# Editing a helical minibinder against a pentapeptide repeat protein

The target is a pentapeptide repeat-containing protein from Nostocaceae, possibly a single domain of it.

Target sequence: MSGVNFISAIANGANFEESNLSGANFEDADLGNAILRKVNLKNANLTNVNLSGANLSLANLNGANLRGAKLVGVKLDGASLCKTIMPNGTQNEC

Starting design: SSPLLSEEELNEMIEIANRFARLAKRIEKKLGIKSKKLKKLVKKITTRMINGIIKILKEQQKEEKKKKKKKQ

The predicted pose of the binder on its target:
């Protein structure tokens, strides 16, 4: 359930829409152009992930770790980013 | 009914897809082949495997929600 291991996964364009992936590990994964609308990624490990062109509209990224992530062209409209570690390593405030 | 796959089985399916991709990269490097066609094919296959796994995960999450509603 929340322990799903996507480390280094090649998932370009994959459709994760509305799935619950809280706590999942996406370290080093390639999620370029993935559909992640309304996904639950609370506390997920997204370190060094490629999210370029991905759609994270309305996603829950609270507590997720995006250190080193690529976010070029990502859609984040309405996404929740409370306590999220951003690509540069700084943590958002609530 | 029971879940389609356990979390361990889901992780194993994901790891198989990852191992396929890693093996393809290792062979490409070993033989010195820089083929865009091979890279594209590997990415296509791996993405289809991942999409199938995600579809199964979504079905299981729907079934778990239904079970919780019935218990309450």

Nothing here is measured: structures and outcomes alike are computational predictions.

The 72-residue binder lays two helices against loops near the target's N-terminus. On helix 1, E7 and N11 hydrogen-bond to the backbone of target G3 and N5, while I14, N18 and A21 rest on target F6, A9 and I10, respectively. On helix 2, T47, N51, K58 and Q61 bond to the backbone of target N12, N15, E17 and N20. Binder K43 lies against target N12, T46 against I10, I50 against A11 and A14, and I54 against F16.

Each round edits the parent sequence, meaning the best design so far, and is compared with it. Edits always name binder residues.

## Round 1: K66E

K66, near the end of helix 2, makes no lasting contact with the target. The K66E variant is predicted to associate about as readily as the parent sequence, which stays. The glutamate also remains clear of the target, probably why reversing the charge matters so little.

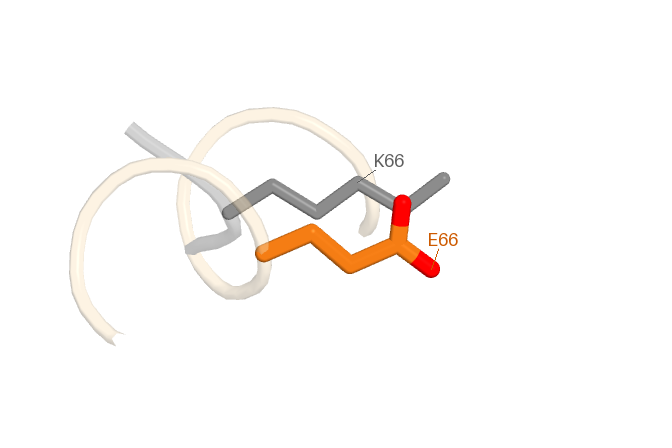
K66E, with no target residue near enough to draw; close-ups show the old side chain in gray, the new in orange and target residues in blue. Throughout, dashed lines are the polar contacts of just the one model drawn; the discussion ignores those that don't recur across predictions.

## Round 2: E7D and K58A

E7 on helix 1 rests on target G3 and bonds to its backbone. K58 on helix 2 bonds to the backbone of target E17 and lies against S19. With E7D and K58A, the binder is expected to bind far less avidly, and both are dropped. No reliable placement emerges. Aspartate has less reach and alanine has no side-chain donor, so either could cost a backbone bond.

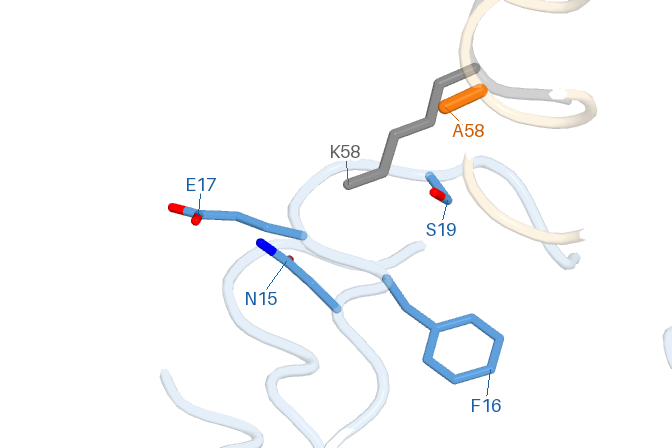
K58A beside target N15, F16, E17 and S19.

## Round 3: N18K

N18 on helix 1 sits against target A9. Following N18K, the complex shows greatly improved predicted binding, and this becomes the parent sequence.

The lysine bonds to the backbone of target N5 and I7 and to the N5 side chain, while lying along F6 and A9. Binder E7 gains contact with target M1 and V4, and binder N11 with V4, though binder A21 eases off I10. Lysine's length probably delivers its amine to loop carbonyls that asparagine cannot reach.

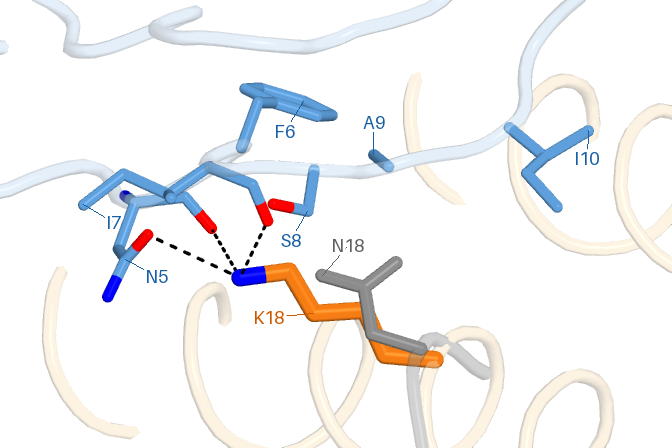
N18K with the target stretch from N5 to I10.

## Round 4: Q61M

Q61 on helix 2 rests on target N20 and bonds to its backbone. The Q61M variant is predicted to associate far less readily and is discarded. Its position on the target is uncertain. Methionine is about as long as glutamine but lacks the amide, suggesting that the hydrogen bond matters more than filling the space.

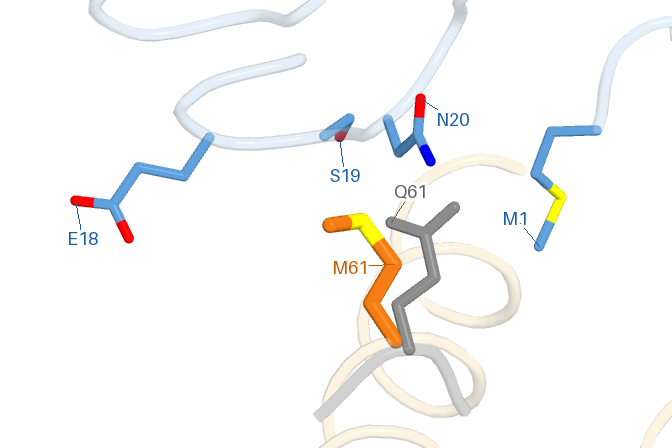
Q61M near target M1, E18, S19 and N20.

## Round 5: K18F

K18 bonds to target N5 and I7 and lies along F6 and A9. With K18F, the modelled binder may well bind far less avidly, so lysine stays. No dependable complex is found. A rigid aromatic ring cannot donate hydrogen bonds, which supports the idea that this loop needs the amine.

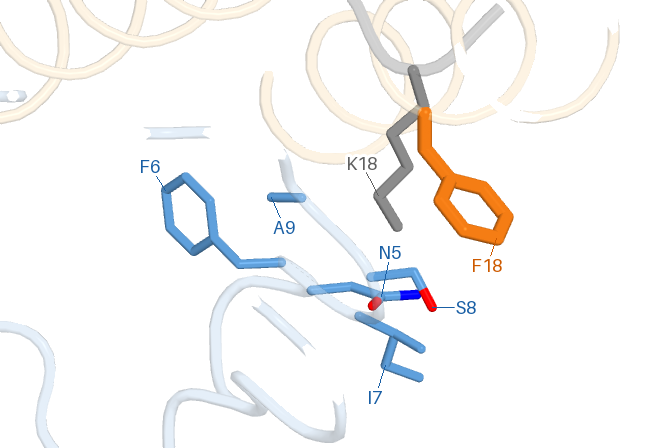
K18F beside target N5, F6, I7, S8 and A9.

## Round 6: K58S

In the current parent sequence, K58 bonds to the backbone of target N15 and E17 and to the N15 side chain, and rests on F16, E17 and S19. Following K58S, predicted binding is severely impaired, and the edit is dropped. Serine only grazes target S19, although binder K43 picks up contact with target N12. Serine is polar but apparently too short to replace lysine, a problem K58A would share.

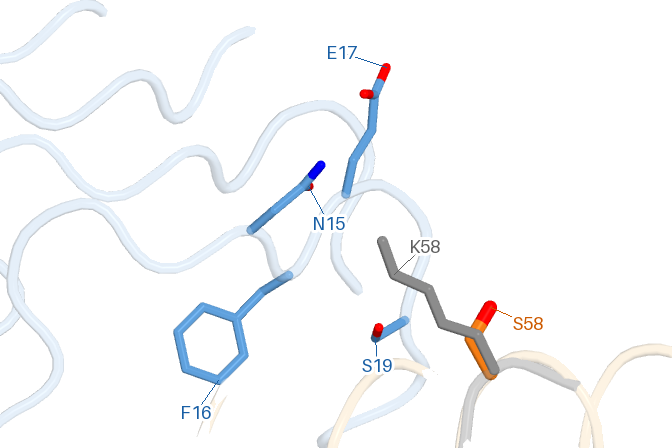
K58S with target N15, F16, E17 and S19.

## Round 7: N11R and L57Y

N11 on helix 1 bonds to the backbone of target G3 and N5 and touches V4. L57 on helix 2 rests on target M1. The double variant is predicted to associate far less readily and is set aside.

Arginine keeps the V4 contact but bonds to the backbone of target S2 instead, while tyrosine stays on M1. Binder E7 loses its bond to target G3 and its packing on M1 and G3. The long arginine may disturb a snug polar fit, but the tyrosine could also contribute.

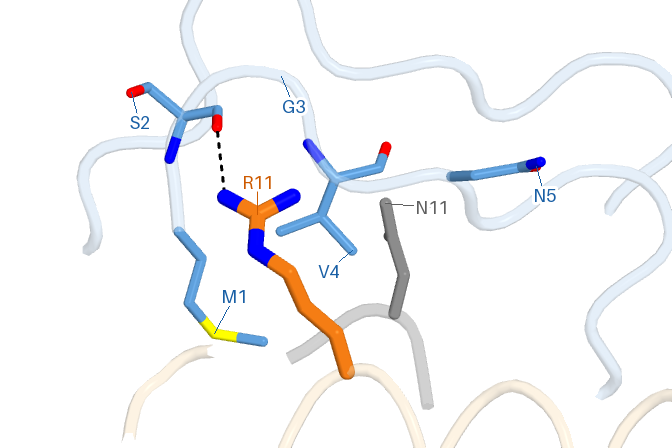
N11R beside target M1, S2, G3, V4 and N5.

## Round 8: N11I and A21Q

N11 holds the backbone of target G3 and N5, while A21, further along helix 1, only brushes I10. With N11I and A21Q, the binder is expected to bind far less avidly, and neither is kept. The model cannot place it with confidence. Isoleucine cannot make asparagine's side-chain hydrogen bonds, a plausible cause, although the larger residue at 21 is not tested separately.

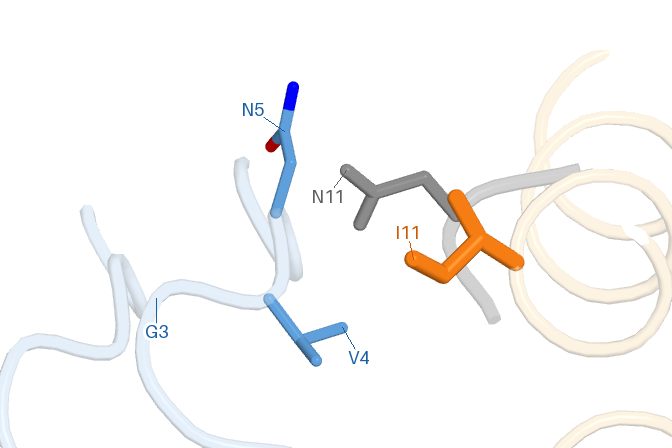
N11I near target G3, V4 and N5.

## Round 9: L10I and I14V

On helix 1, L10 rests on target V4 and I14 on target F6. Following L10I and I14V, the complex shows impaired predicted binding, so the parent sequence stands.

Both new residues keep their partners. However, binder E7 leaves target V4, and binder N11 and K18 lose their bonds to the backbone of G3 and N5, respectively. Even conservative changes in hydrophobic shape may shift the helix enough to strain nearby hydrogen bonds.

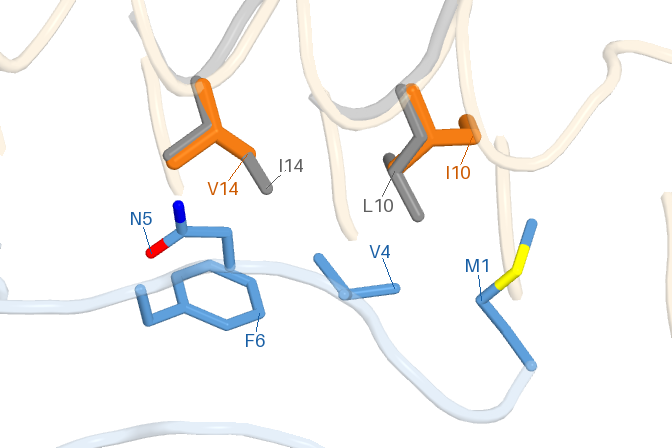
L10I and I14V with target M1, V4, N5 and F6.

## Round 10: E15D and R48Y

Neither E15 on helix 1 nor R48 on helix 2 touches the target consistently. The variant is predicted to associate about as readily as the parent sequence and is not adopted. The replacements also stay off the target, which likely explains the tolerance.

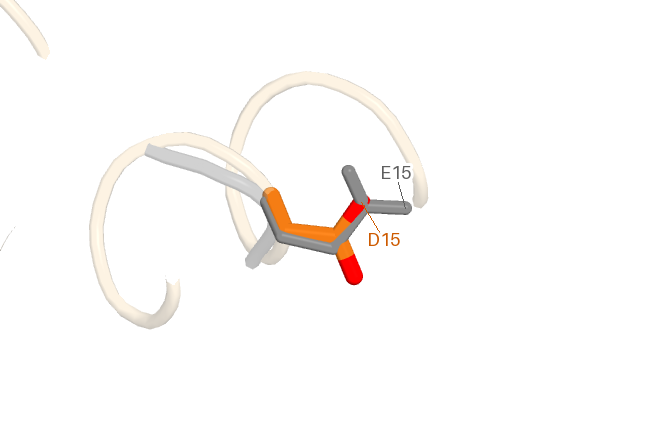
E15D, with no target residue close enough to appear.

## Round 11: E7T

E7 now bonds to the backbone of target M1 and G3 and rests on M1, G3 and V4. With E7T, the modelled binder may well bind much as before, and the parent sequence is retained. Threonine touches G3 and V4 without either hydrogen bond. Those bonds may be worth little at the exposed end of the target chain.

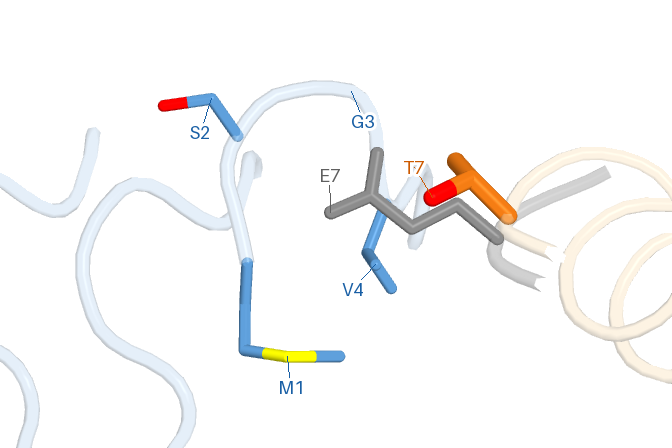
E7T beside target M1, S2, G3 and V4.

## Round 12: E7R

The same glutamate, lying across target M1, G3 and V4, is replaced by a positive residue. Following E7R, predicted binding is essentially unchanged, so glutamate remains. Arginine rests on M1 and V4 and bonds to the backbone of S2. Position 7 seems to have little preference for charge.

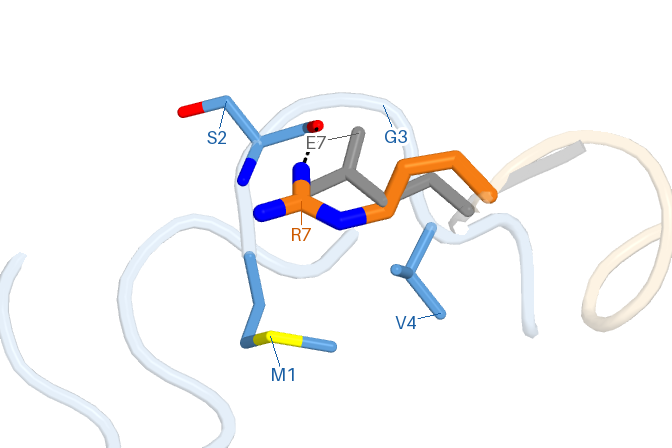
E7R with target residues M1 through V4.

## Round 13: E7V and I54L

E7 contacts target M1, G3 and V4, and I54 on helix 2 packs against target F6 and F16. The double variant is predicted to associate more readily and becomes the parent sequence.

Valine sits on G3 and V4, leucine keeps only F16, and binder L57 draws away from target M1. The contacts do not explain the gain. Leucine generally suits a helix better than isoleucine, and valine offers V4 a nonpolar partner, but neither edit can be credited alone.

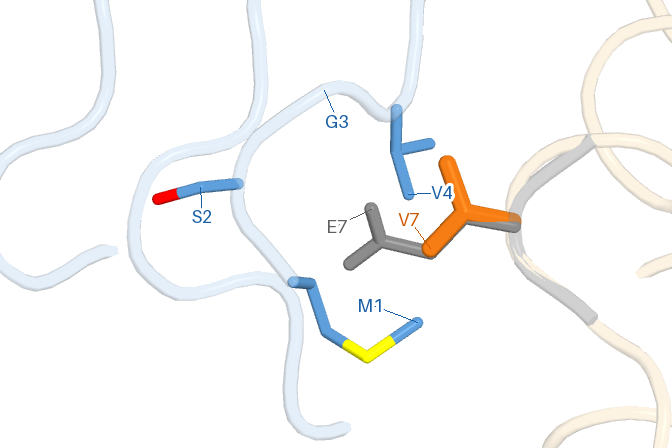
E7V near target M1, S2, G3 and V4.

## Round 14: L54T and L57F

L54 rests on target F16, and L57 only skims M1 and L21. With L54T and L57F, the binder is expected to bind far less avidly, and both are dropped.

Threonine still touches F16, and phenylalanine spreads over target M1, S19, N20 and L21, but binder K58 loses its bond to the N15 backbone. Threonine may cover F16 poorly, or the new ring may displace the helix. Broader contact does not ensure a better fit.

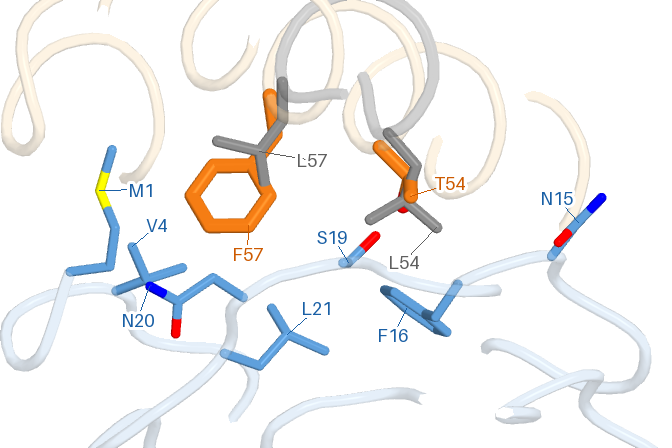
L54T and L57F among target M1, F16, S19, N20 and L21.

## Round 15: I50Y and Q61L

I50 on helix 2 packs against target F6 and A11, while Q61 bonds to the N20 backbone. Following I50Y and Q61L, predicted binding is severely impaired, and the parent sequence stays.

Tyrosine extends the contact to target A9 and I10, leucine makes no lasting contact, and binder N51 leaves target A14. Losing the amide at 61 could suffice, as with methionine, so the tyrosine's own effect is unknown.

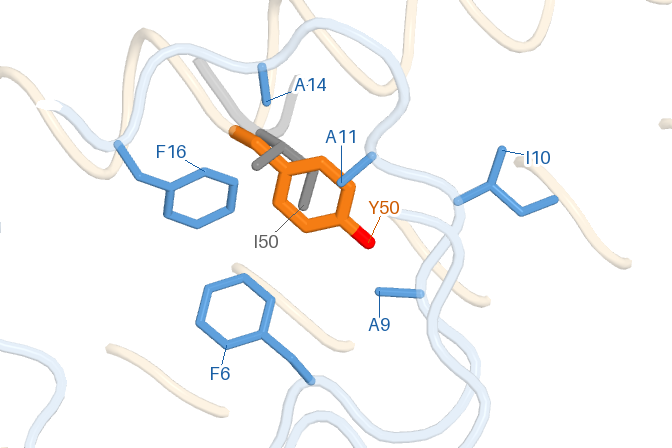
I50Y with target F6, A9, I10, A11, A14 and F16.

## Round 16: L54N and Q61N

L54 covers target F16, and Q61 reaches target N20. The double variant is predicted to associate far less readily and is discarded. No trustworthy arrangement emerges. Asparagine at 54 would put a polar group against an aromatic ring, while at 61 it may be too short for the backbone bond.

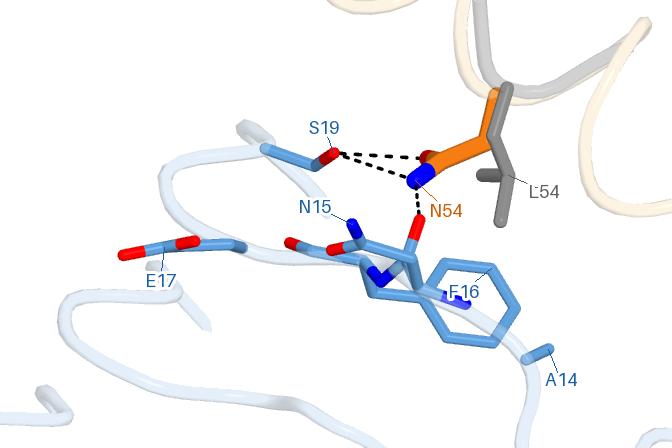
L54N beside target A14, N15, F16, E17 and S19.

## Round 17: I14A and T46F

I14 rests on target F6, and T46 on helix 2 on target I10. With I14A and T46F, the modelled binder may well bind far less avidly, so neither is kept. Its placement is unresolved. Alanine could leave a gap over F6, and phenylalanine could crowd I10.

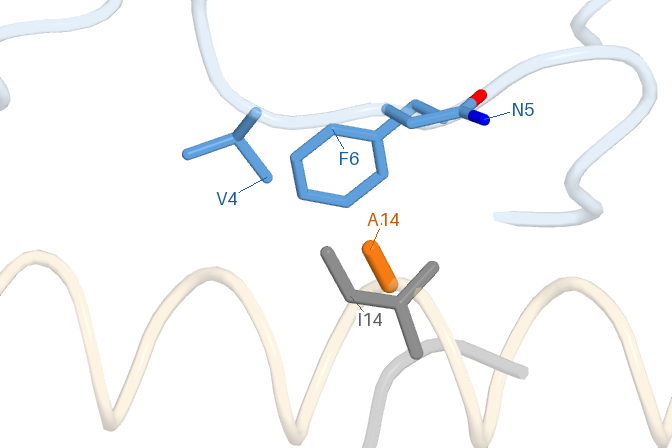
I14A near target V4, N5 and F6.

## Round 18: Q61H

Q61 lies against target N20 and bonds to its backbone. Following Q61H, the complex shows impaired predicted binding, and glutamine stays. Histidine makes no lasting contact, and binder K58 slips off target S19. Histidine can form hydrogen bonds, but its ring probably lacks glutamine's reach and flexibility.

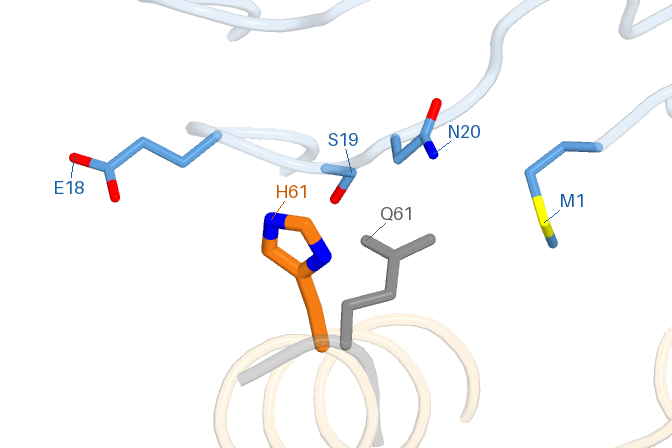
Q61H with target M1, E18, S19 and N20.

## The final design and what the target wants

The best design carries E7V, N18K and I54L. It is predicted to bind far better than the starting design, with a confidently modelled interface.

Final sequence: SSPLLSVEELNEMIEIAKRFARLAKRIEKKLGIKSKKLKKLVKKITTRMINGILKILKEQQKEEKKKKKKKQ

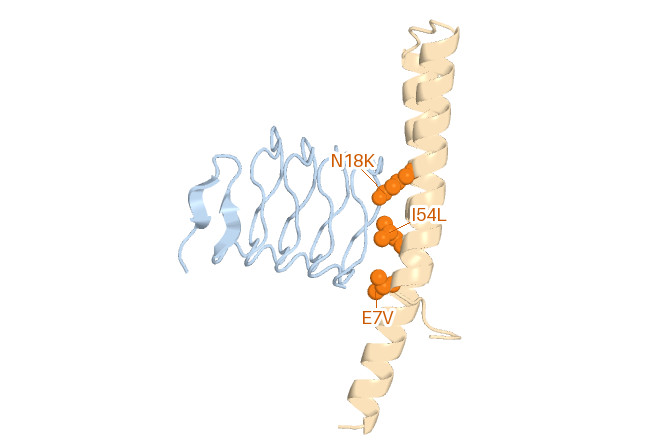
The whole final complex, with the target in pale blue, the binder in pale orange and the side chains changed from the start as orange spheres.

The predictions favor polar side chains long enough to reach the target's loop backbone. The clearest cases are lysine at binder position 18 for target N5 and I7, lysine at 58 for N15 and E17, and glutamine at 61 for N20. Asparagine at 11, bonding to target G3 and N5, also looks worth keeping, although it is only changed alongside other edits. Binder T47 and N51 add backbone bonds to target N12 and N15 but go untested.

Among these anchors, the predictions favor medium-sized aliphatic residues: binder L10 on target V4, I14 on F6, I50 on F6 and A11, and L54 on F16. That evidence comes from paired edits. Position 7 accepts varied chemistry, and the substitutions tried away from the interface at 15, 48 and 66 make little difference.

The predictions argue against shortening the polar anchors or replacing them with nonpolar residues. They also caution against small or polar residues over target F6 and F16, and give no support to adding aromatic bulk merely to widen contact.